# Fitting a minibinder to a Fis family transcriptional regulator

A binding site that mixes exposed nonpolar side chains with polar and charged groups poses a chemical problem: a partner must cover the first without stripping water from the others and leaving them unpaired. The target here, a Fis family transcriptional regulator from Pseudoalteromonas, presents such a surface to an 84-residue minibinder. All structures and binding outcomes below are computed rather than measured.

Target sequence: MRKSDKKLDNQIRKVLTPLCEEALKDLAGFSWVTHTVNYQKFPQSLQVACVFEDANALSHFKNSEQLDSTRSQIEGALKQININTAAIKECVIFVTKHNAP

Starting binder: QSSFEGLSPEQEELYEAFEELLEENRDKFSKQQREEFLVKFYLILRAGMAEEFSGGKSKSAREIAELALRYIIENGDWNPIRKQ

Predicted starting complex, target first:
Amino acid sequence: MRKSDKKLDNQIRKVLTPLCEEALKDLAGFSWVTHTVNYQKFPQSLQVACVFEDANALSHFKNSEQLDSTRSQIEGALKQININTAAIKECVIFVTKHNAP
Amino acid sequence: QSSFEGLSPEQEELYEAFEELLEENRDKFSKQQREEFLVKFYLILRAGMAEEFSGGKSKSAREIAELALRYIIENGDWNPIRKQ
């Protein structure tokens, strides 16, 4: 990973951290948020994942009024560091924990 | 396995190889770490980063999974922000 890639990765972490502390951790069943980027295909490759404890929690969240506001909050945080989220298909995804072997 | 949503059959093979790698090394990582690594690798696949690990060479799914795990460990300076 190049120095410029690490700097961008750190910038993304720095805007997501306060959002998690202020909003995401209050979502029922929310467990963690993470991201990844293929820097050769940036910004289109950026994915931010909010991970929920189980399928029931995820389903309730997706059917709640919080889905749209949470997506907007994450996209807004990314816009603070000049990431054009309108150019990113499925920038924010919501998943459950994956079973660990 | 709902975790495969949005993955091609080729990417599913990579994901399965990564699962096998983590199982073989379960003594080195907590269950929580392995869950985090799985989600991270899933995102790596969706971002098309598996091609970066090939480096322009043909590599097996297992070789790619090993490189990705090393990448996640060495470049995972942001660990998940957790509900306390």

Mutations are always in the binder, and each design is made from the best design so far.

## 1. Positions 46 and 81

The first design has glycine in place of Arg46 and arginine in place of Ile81. Arg46, on helix 2, hydrogen-bonds to target Gln47 and forms a salt bridge with target Glu90. Loop residue Ile81 nestles among target Leu16, Thr17, Cys20 and Val33.

The predicted effect is to reduce binding greatly, so the starting design stays. No reliable bound structure emerges. Losing a salt bridge and forcing a charge into a largely nonpolar patch are both plausible causes.

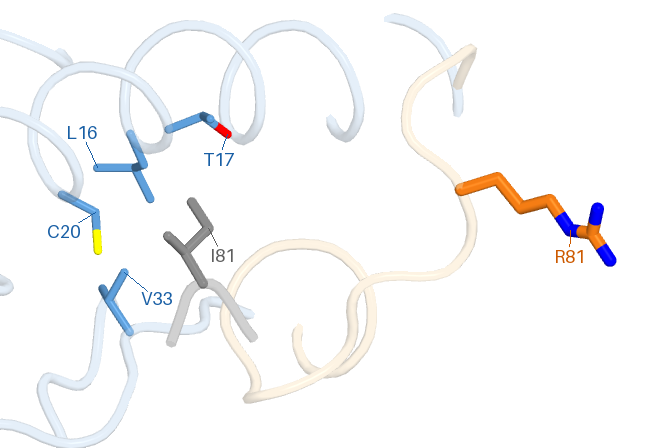
Arginine in place of Ile81, overlaid on the earlier pose near target Leu16, Thr17, Cys20 and Val33, with the old side chain gray, the new one orange and target residues blue. Here and below, any dashes link polar atoms that lie close in one sampled model; the description keeps to bonds found in a majority of the models.

## 2. Positions 35 and 49

Next come tyrosine in place of Glu35, on helix 2, and glutamine in place of Met49, on helix 3. Glu35 pairs with target Lys97, while Met49 lies against target Val37 and Asn38.

In the model, this looks like a much worse binder than the starting design and is dropped. Tyr35 hydrogen-bonds to target His98, Gln49 touches only target Asn38, and the binder shifts, taking its Tyr15, Leu38 and Val39 away from that histidine. The shift and the lost salt bridge may both contribute.

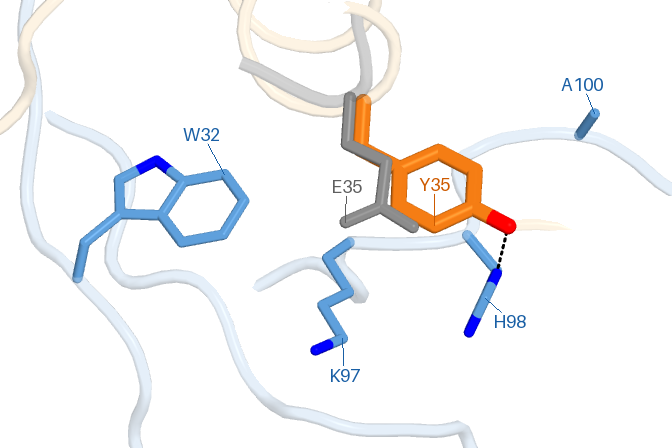
Tyrosine in place of Glu35, near target Trp32, Lys97 and His98.

## 3. Positions 43 and 48

This design has asparagine in place of Leu43 and serine in place of Gly48. Leu43, on helix 2, covers target Thr36, Ala49 and Ile93, and Gly48, in the following loop, grazes target Asn38.

Its predicted affinity comes out far behind that of the starting design, which stays. The new contacts cannot be assigned with confidence. A polar amide may suit the leucine's nonpolar seat poorly, or serine may strain a turn that favors glycine.

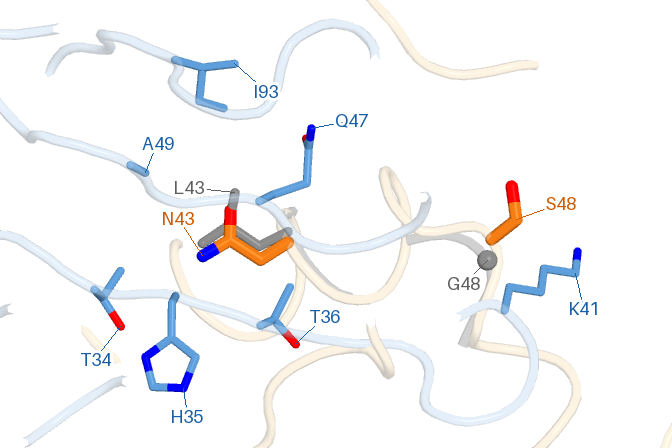
Asparagine in place of Leu43 and serine in place of Gly48, overlaid on the earlier pose near target Thr36, Ala49 and Ile93.

## 4. Positions 22 and 46

Isoleucine in place of Leu22, a helix 1 residue that brushes target Pro101, accompanies glutamate in place of Arg46, the partner of target Gln47 and Glu90.

Relative to the starting design, this one is expected to bind far worse and is discarded. Its placement is uncertain, but Glu46 could repel target Glu90. Both designs lacking Arg46 fare badly, although neither isolates its loss.

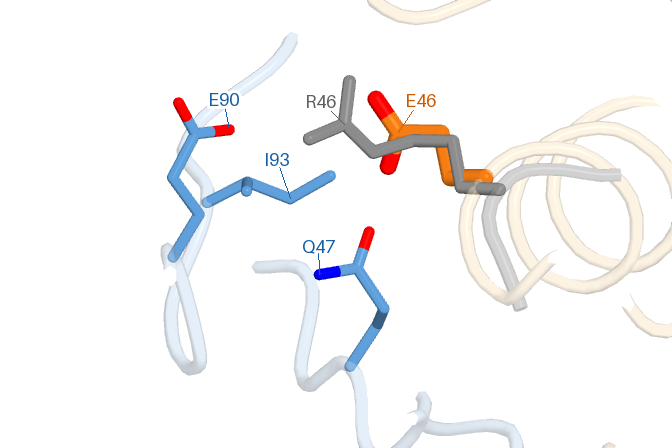
Glutamate in place of Arg46, overlaid on the earlier pose near target Gln47, Glu90 and Ile93.

## 5. Position 40

The sole mutation is aspartate in place of Lys40, a helix 2 residue that hydrogen-bonds to the backbone of target His35.

If it were made, binding is predicted to be severely compromised, so lysine stays. The model settles on no dependable arrangement. Aspartate cannot donate lysine's hydrogen bond and may be too short to find another partner.

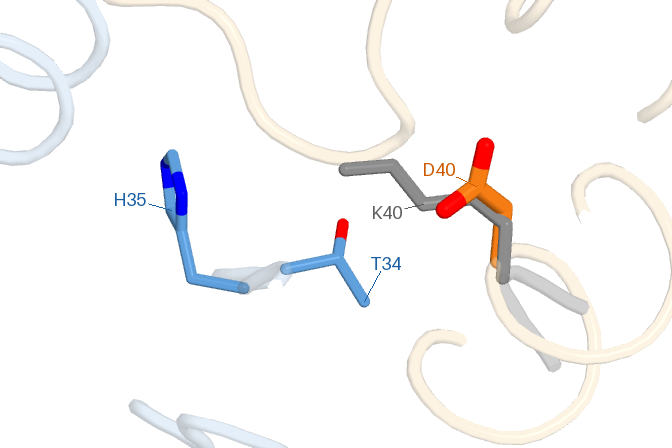
Aspartate in place of Lys40, overlaid on the earlier pose near target Thr34 and His35.

## 6. Position 15

Phenylalanine in place of Tyr15 removes a hydroxyl from helix 1. The tyrosine both rests against target His98 and hydrogen-bonds to it.

With this mutation, computed affinity rises, giving a new best design so far. Phe15 keeps the ring contact, and binder Ser3 now touches target Val95 and hydrogen-bonds to target Thr96, although binder Val39 and Tyr42 leave the histidine. The hydroxyl seems dispensable, and the gain may come from a resettling of the interface.

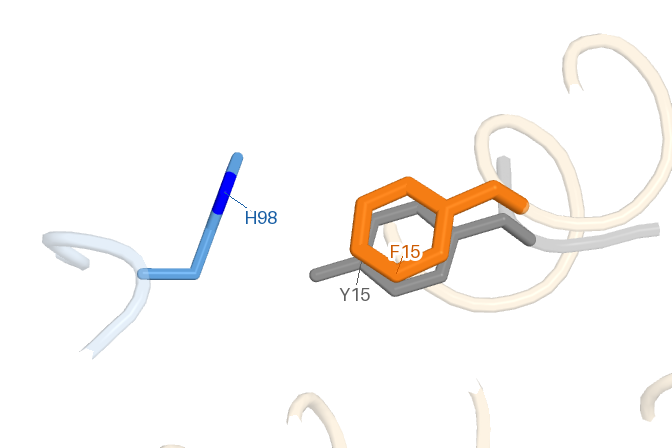
Phenylalanine in place of Tyr15, beside target His98.

## 7. Positions 40 and 82

This design has glutamate in place of Lys40 and phenylalanine in place of Arg82. Lys40 now hydrogen-bonds to target Thr36 as well as the His35 backbone. Loop residue Arg82 hydrogen-bonds to target Ser31 and lies on target Trp32.

The modelled effect is to weaken binding sharply, and neither mutation is kept. Without a trustworthy structure, the cause is unclear: both mutations remove a hydrogen-bond donor and a positive charge.

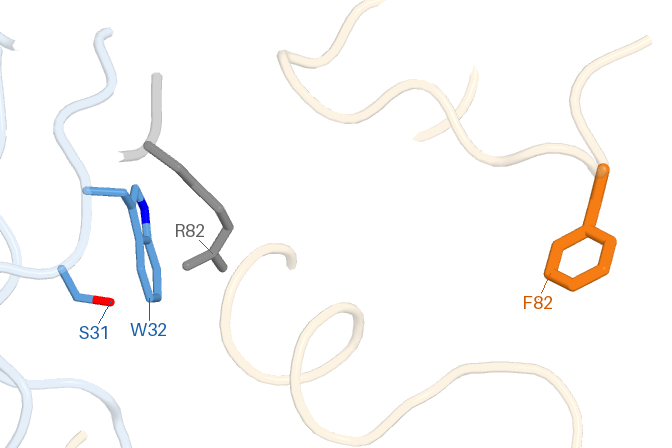
Phenylalanine in place of Arg82, overlaid on the earlier pose near target Ser31 and Trp32.

## 8. Position 1

Asparagine in place of Gln1 shortens the binder's first side chain, which has no lasting contact with the target.

In the prediction, this looks like neither a better nor a worse binder than the best design so far, which stays. Asn1 only skims target His98, so a similar amide presumably changes little.

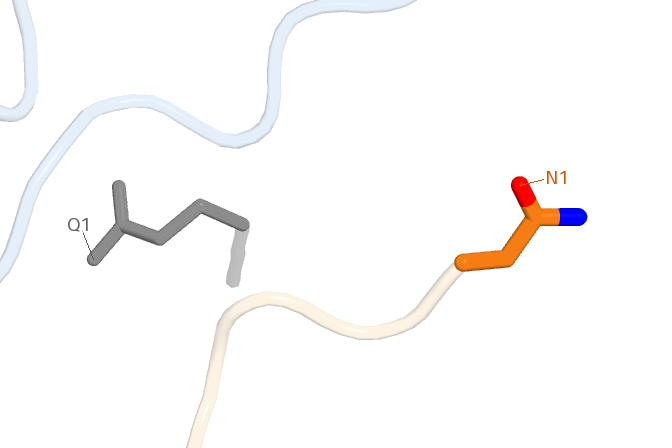
Asparagine in place of Gln1, with the old binder overlaid on the new pose and no target residue close enough to draw.

## 9. Positions 1 and 53

Asparagine in place of Gln1 returns, alongside leucine in place of Phe53 on helix 3. Neither original residue touches the target consistently.

Predicted affinity comes out about even with the best design so far, and neither mutation is adopted. The new residues also lack stable target contacts, suggesting that binding does not need a ring at position 53.

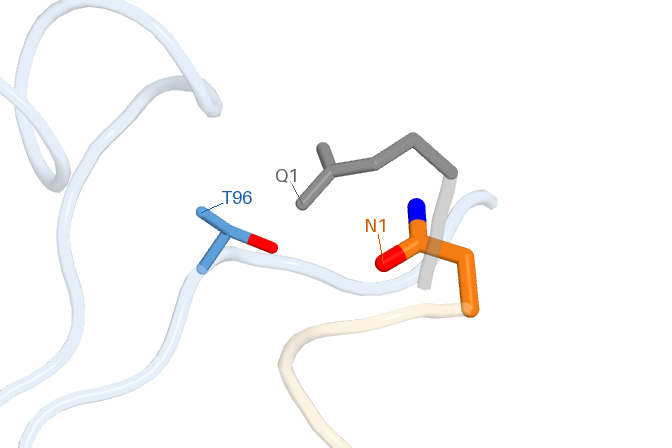
Asparagine in place of Gln1 near target Thr96, with the old binder overlaid on the new pose.

## 10. Positions 2 and 77

Two loops change, with threonine in place of Ser2 and glutamine in place of Asp77. Ser2 brushes target His98. Asp77 forms a salt bridge with target Lys6, and its backbone hydrogen-bonds to target Arg13.

Relative to the best design so far, this one is predicted to bind better, and both mutations carry forward. Thr2 has no persistent contact, Gln77 leans on target Met1, and binder Asn79 gains hydrogen bonds to target Thr34 and the His35 backbone. Asp77 sits near target Asp9 in the starting structure, so relief of repulsion may help, but the credit cannot be divided.

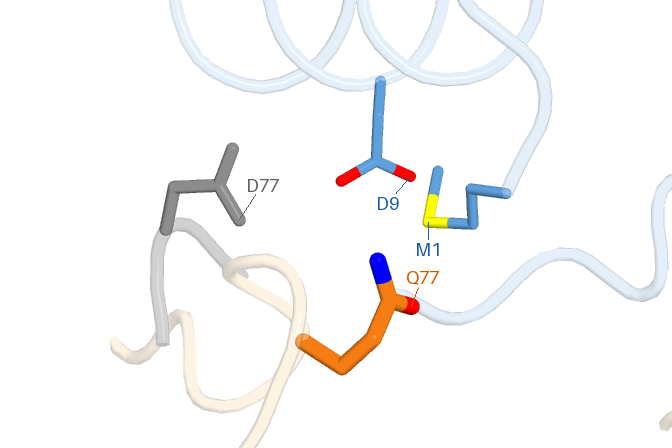
Glutamine in place of Asp77 near target Met1 and Asp9, with the old binder overlaid on the new pose.

## 11. Positions 40 and 78

Here the binder has glutamate in place of Lys40 and glutamate in place of Trp78. Lys40 hydrogen-bonds to target Thr36 and the His35 backbone, while loop residue Trp78 has no regular partner on the target.

If these mutations were made, binding would be expected to improve, and this becomes the best design so far. Glu40 hydrogen-bonds to target Thr34 and Thr36, and Glu78 forms a salt bridge with target Arg13. Glutamate may reach hydroxyls that aspartate cannot. Yet Glu40 also appears in design 7, so either the accompanying mutations decide the outcome or its value depends on its surroundings.

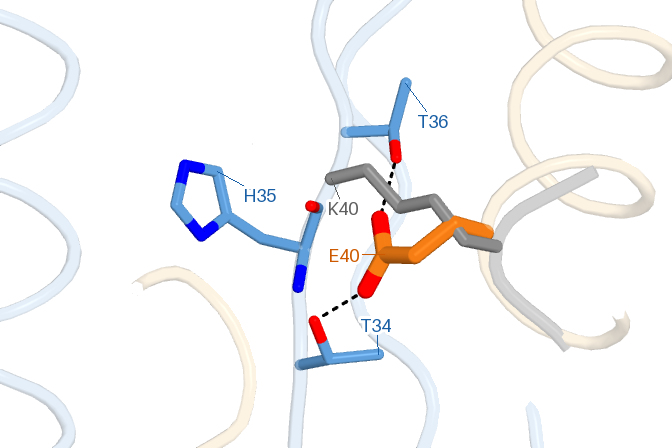
Glutamate in place of Lys40, near target Thr34, His35 and Thr36.

## 12. Positions 1 and 52

Asparagine in place of Gln1 is paired with proline in place of Glu52. Gln1 now grazes target His98 and Asn99. Glu52, on helix 3, hydrogen-bonds to target Asn38 and touches target Gln40.

With these mutations, predicted affinity falls, and both are dropped. Asn1 keeps the glancing contacts, but Pro52 loses hold of the target. Proline, which can also distort a helix, is the likelier cause, since Asn1 alone is neutral in design 8.

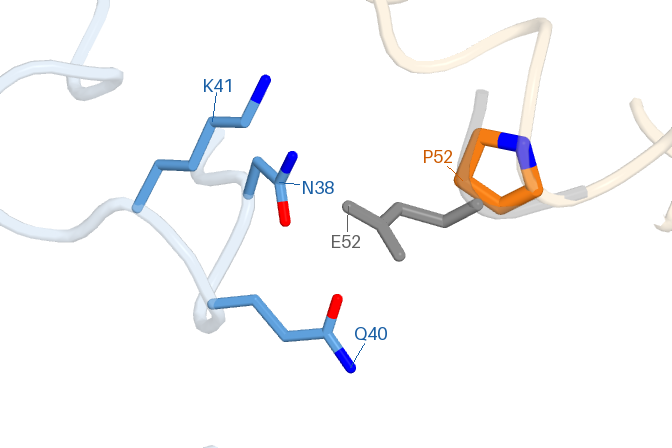
Proline in place of Glu52, near target Asn38, Gln40 and Lys41.

## 13. Positions 76 and 80

The binder's C-terminal loop receives glutamine in place of Gly76, which has no stable target contact, and alanine in place of Pro80, which sits against target Trp32.

Compared with the best design so far, the pair does essentially nothing to predicted binding and is not kept. Gln76 hydrogen-bonds to target Thr36, while Ala80 only skims target Trp32, Val33 and Thr34. The effects could cancel, or both could be small.

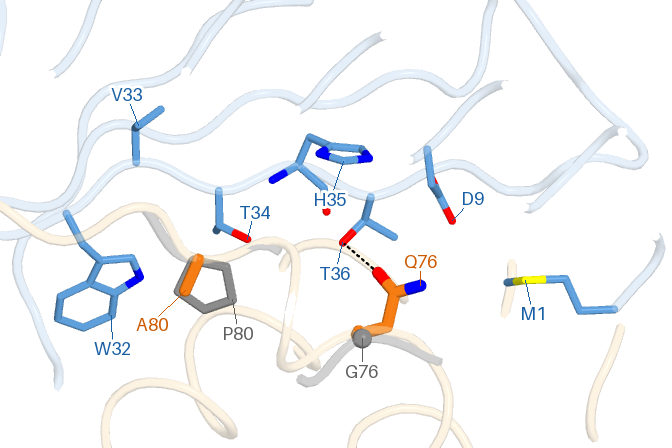
Alanine in place of Pro80 and glutamine in place of Gly76, near target Trp32, Val33, Thr34 and Thr36.

## 14. Positions 2 and 40

Serine in place of Thr2 and lysine in place of Glu40 restore two starting residues. Thr2 by now hydrogen-bonds to target His98, and Glu40 to target Thr34 and Thr36.

In the model, this looks like a worse binder than the best design so far, which stays. Ser2 loses the histidine, while Lys40 hydrogen-bonds to target Thr34 and the His35 backbone. Binder Asn79 and Lys83 also lose contacts. This suggests that Thr2, Glu40 or both contribute in this setting.

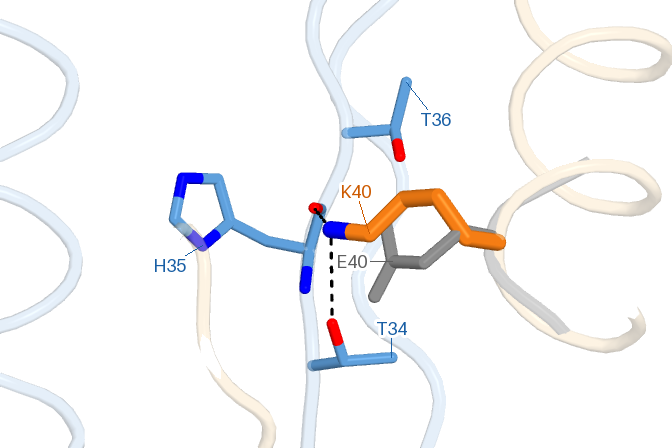
Lysine in place of Glu40, near target Thr34, His35 and Thr36.

## 15. Position 76

Glutamine in place of Gly76 now appears alone, at a loop position with no sustained target contact.

Computed affinity comes out roughly level with the best design so far, so glycine stays. Gln76 merely brushes target Thr36. Read alongside design 13, this implies that alanine at position 80 also costs little.

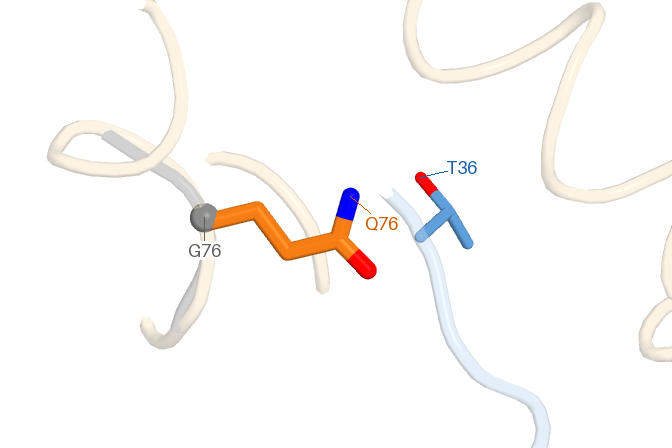
Glutamine in place of Gly76, near target Thr36.

## 16. Positions 51 and 75

This design has phenylalanine in place of Glu51, on helix 3, and arginine in place of Asn75, on helix 4. Glu51 forms a salt bridge with target Lys41, and Asn75 touches target Met1.

Relative to the best design so far, it is predicted to bind far worse and is discarded. Arg75 pairs with target Asp9 and hydrogen-bonds to target His35, but Phe51 finds no partner, and binder Tyr42 and Leu43 lose some packing. The new bonds apparently cannot repay those losses, and either mutation could be responsible.

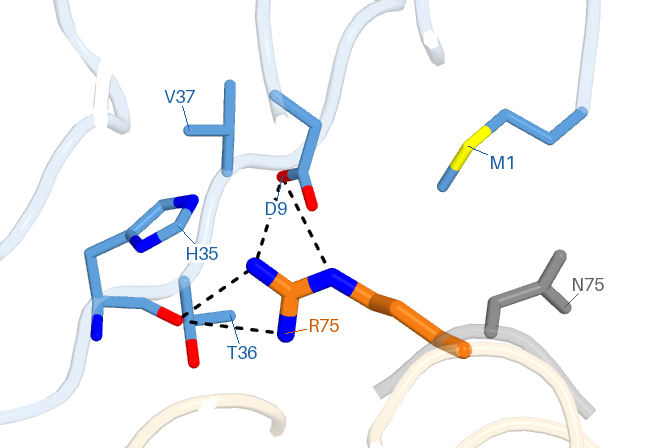
Arginine in place of Asn75, near target Met1, Asp9 and His35.

## What this target wants from a binder

The best design overall is design 11, predicted to bind far better than the starting binder through a confidently modelled interface. It carries Thr2, Phe15, Glu40, Gln77 and Glu78.

Final binder: QTSFEGLSPEQEELFEAFEELLEENRDKFSKQQREEFLVEFYLILRAGMAEEFSGGKSKSAREIAELALRYIIENGQENPIRKQ

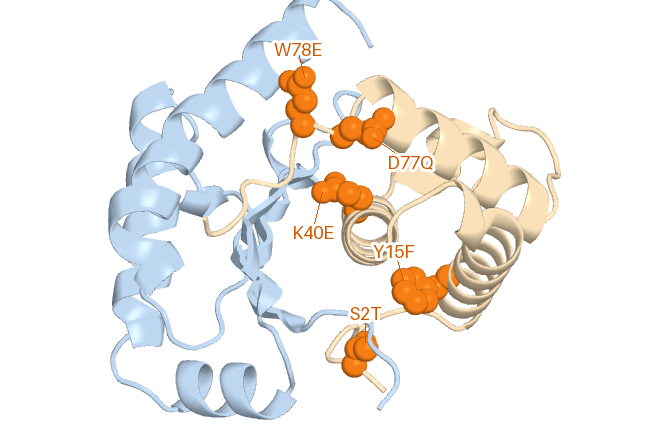
The final complex, with the target pale blue, the binder pale orange and side chains that differ from the start as orange spheres.

The predictions favor nonpolar side chains at the heart of the interface: binder Val39 on target Trp32 and Val51, binder Leu43 over target Ala49 and Ile93, and binder Ile81 among target Leu16, Cys20 and Val33. Beside target His98, they prefer phenylalanine to tyrosine at binder position 15, the only gain traced to a single mutation.

Around this center they favor matched charges, with binder Glu35, Arg46, Glu51 and Glu78 facing target Lys97, Glu90, Lys41 and Arg13, respectively. Hydrogen-bonding side chains at binder positions 2, 40 and 52 and a neutral amide at 77 complete the surface, although support for each comes from paired mutations.

The predictions disfavor aspartate at binder position 40. With less certainty about individual causes, they also argue against a polar residue at 43, a charge at 81, proline at 52, phenylalanine at 82, and giving up the salt bridges at 35, 46 or 51.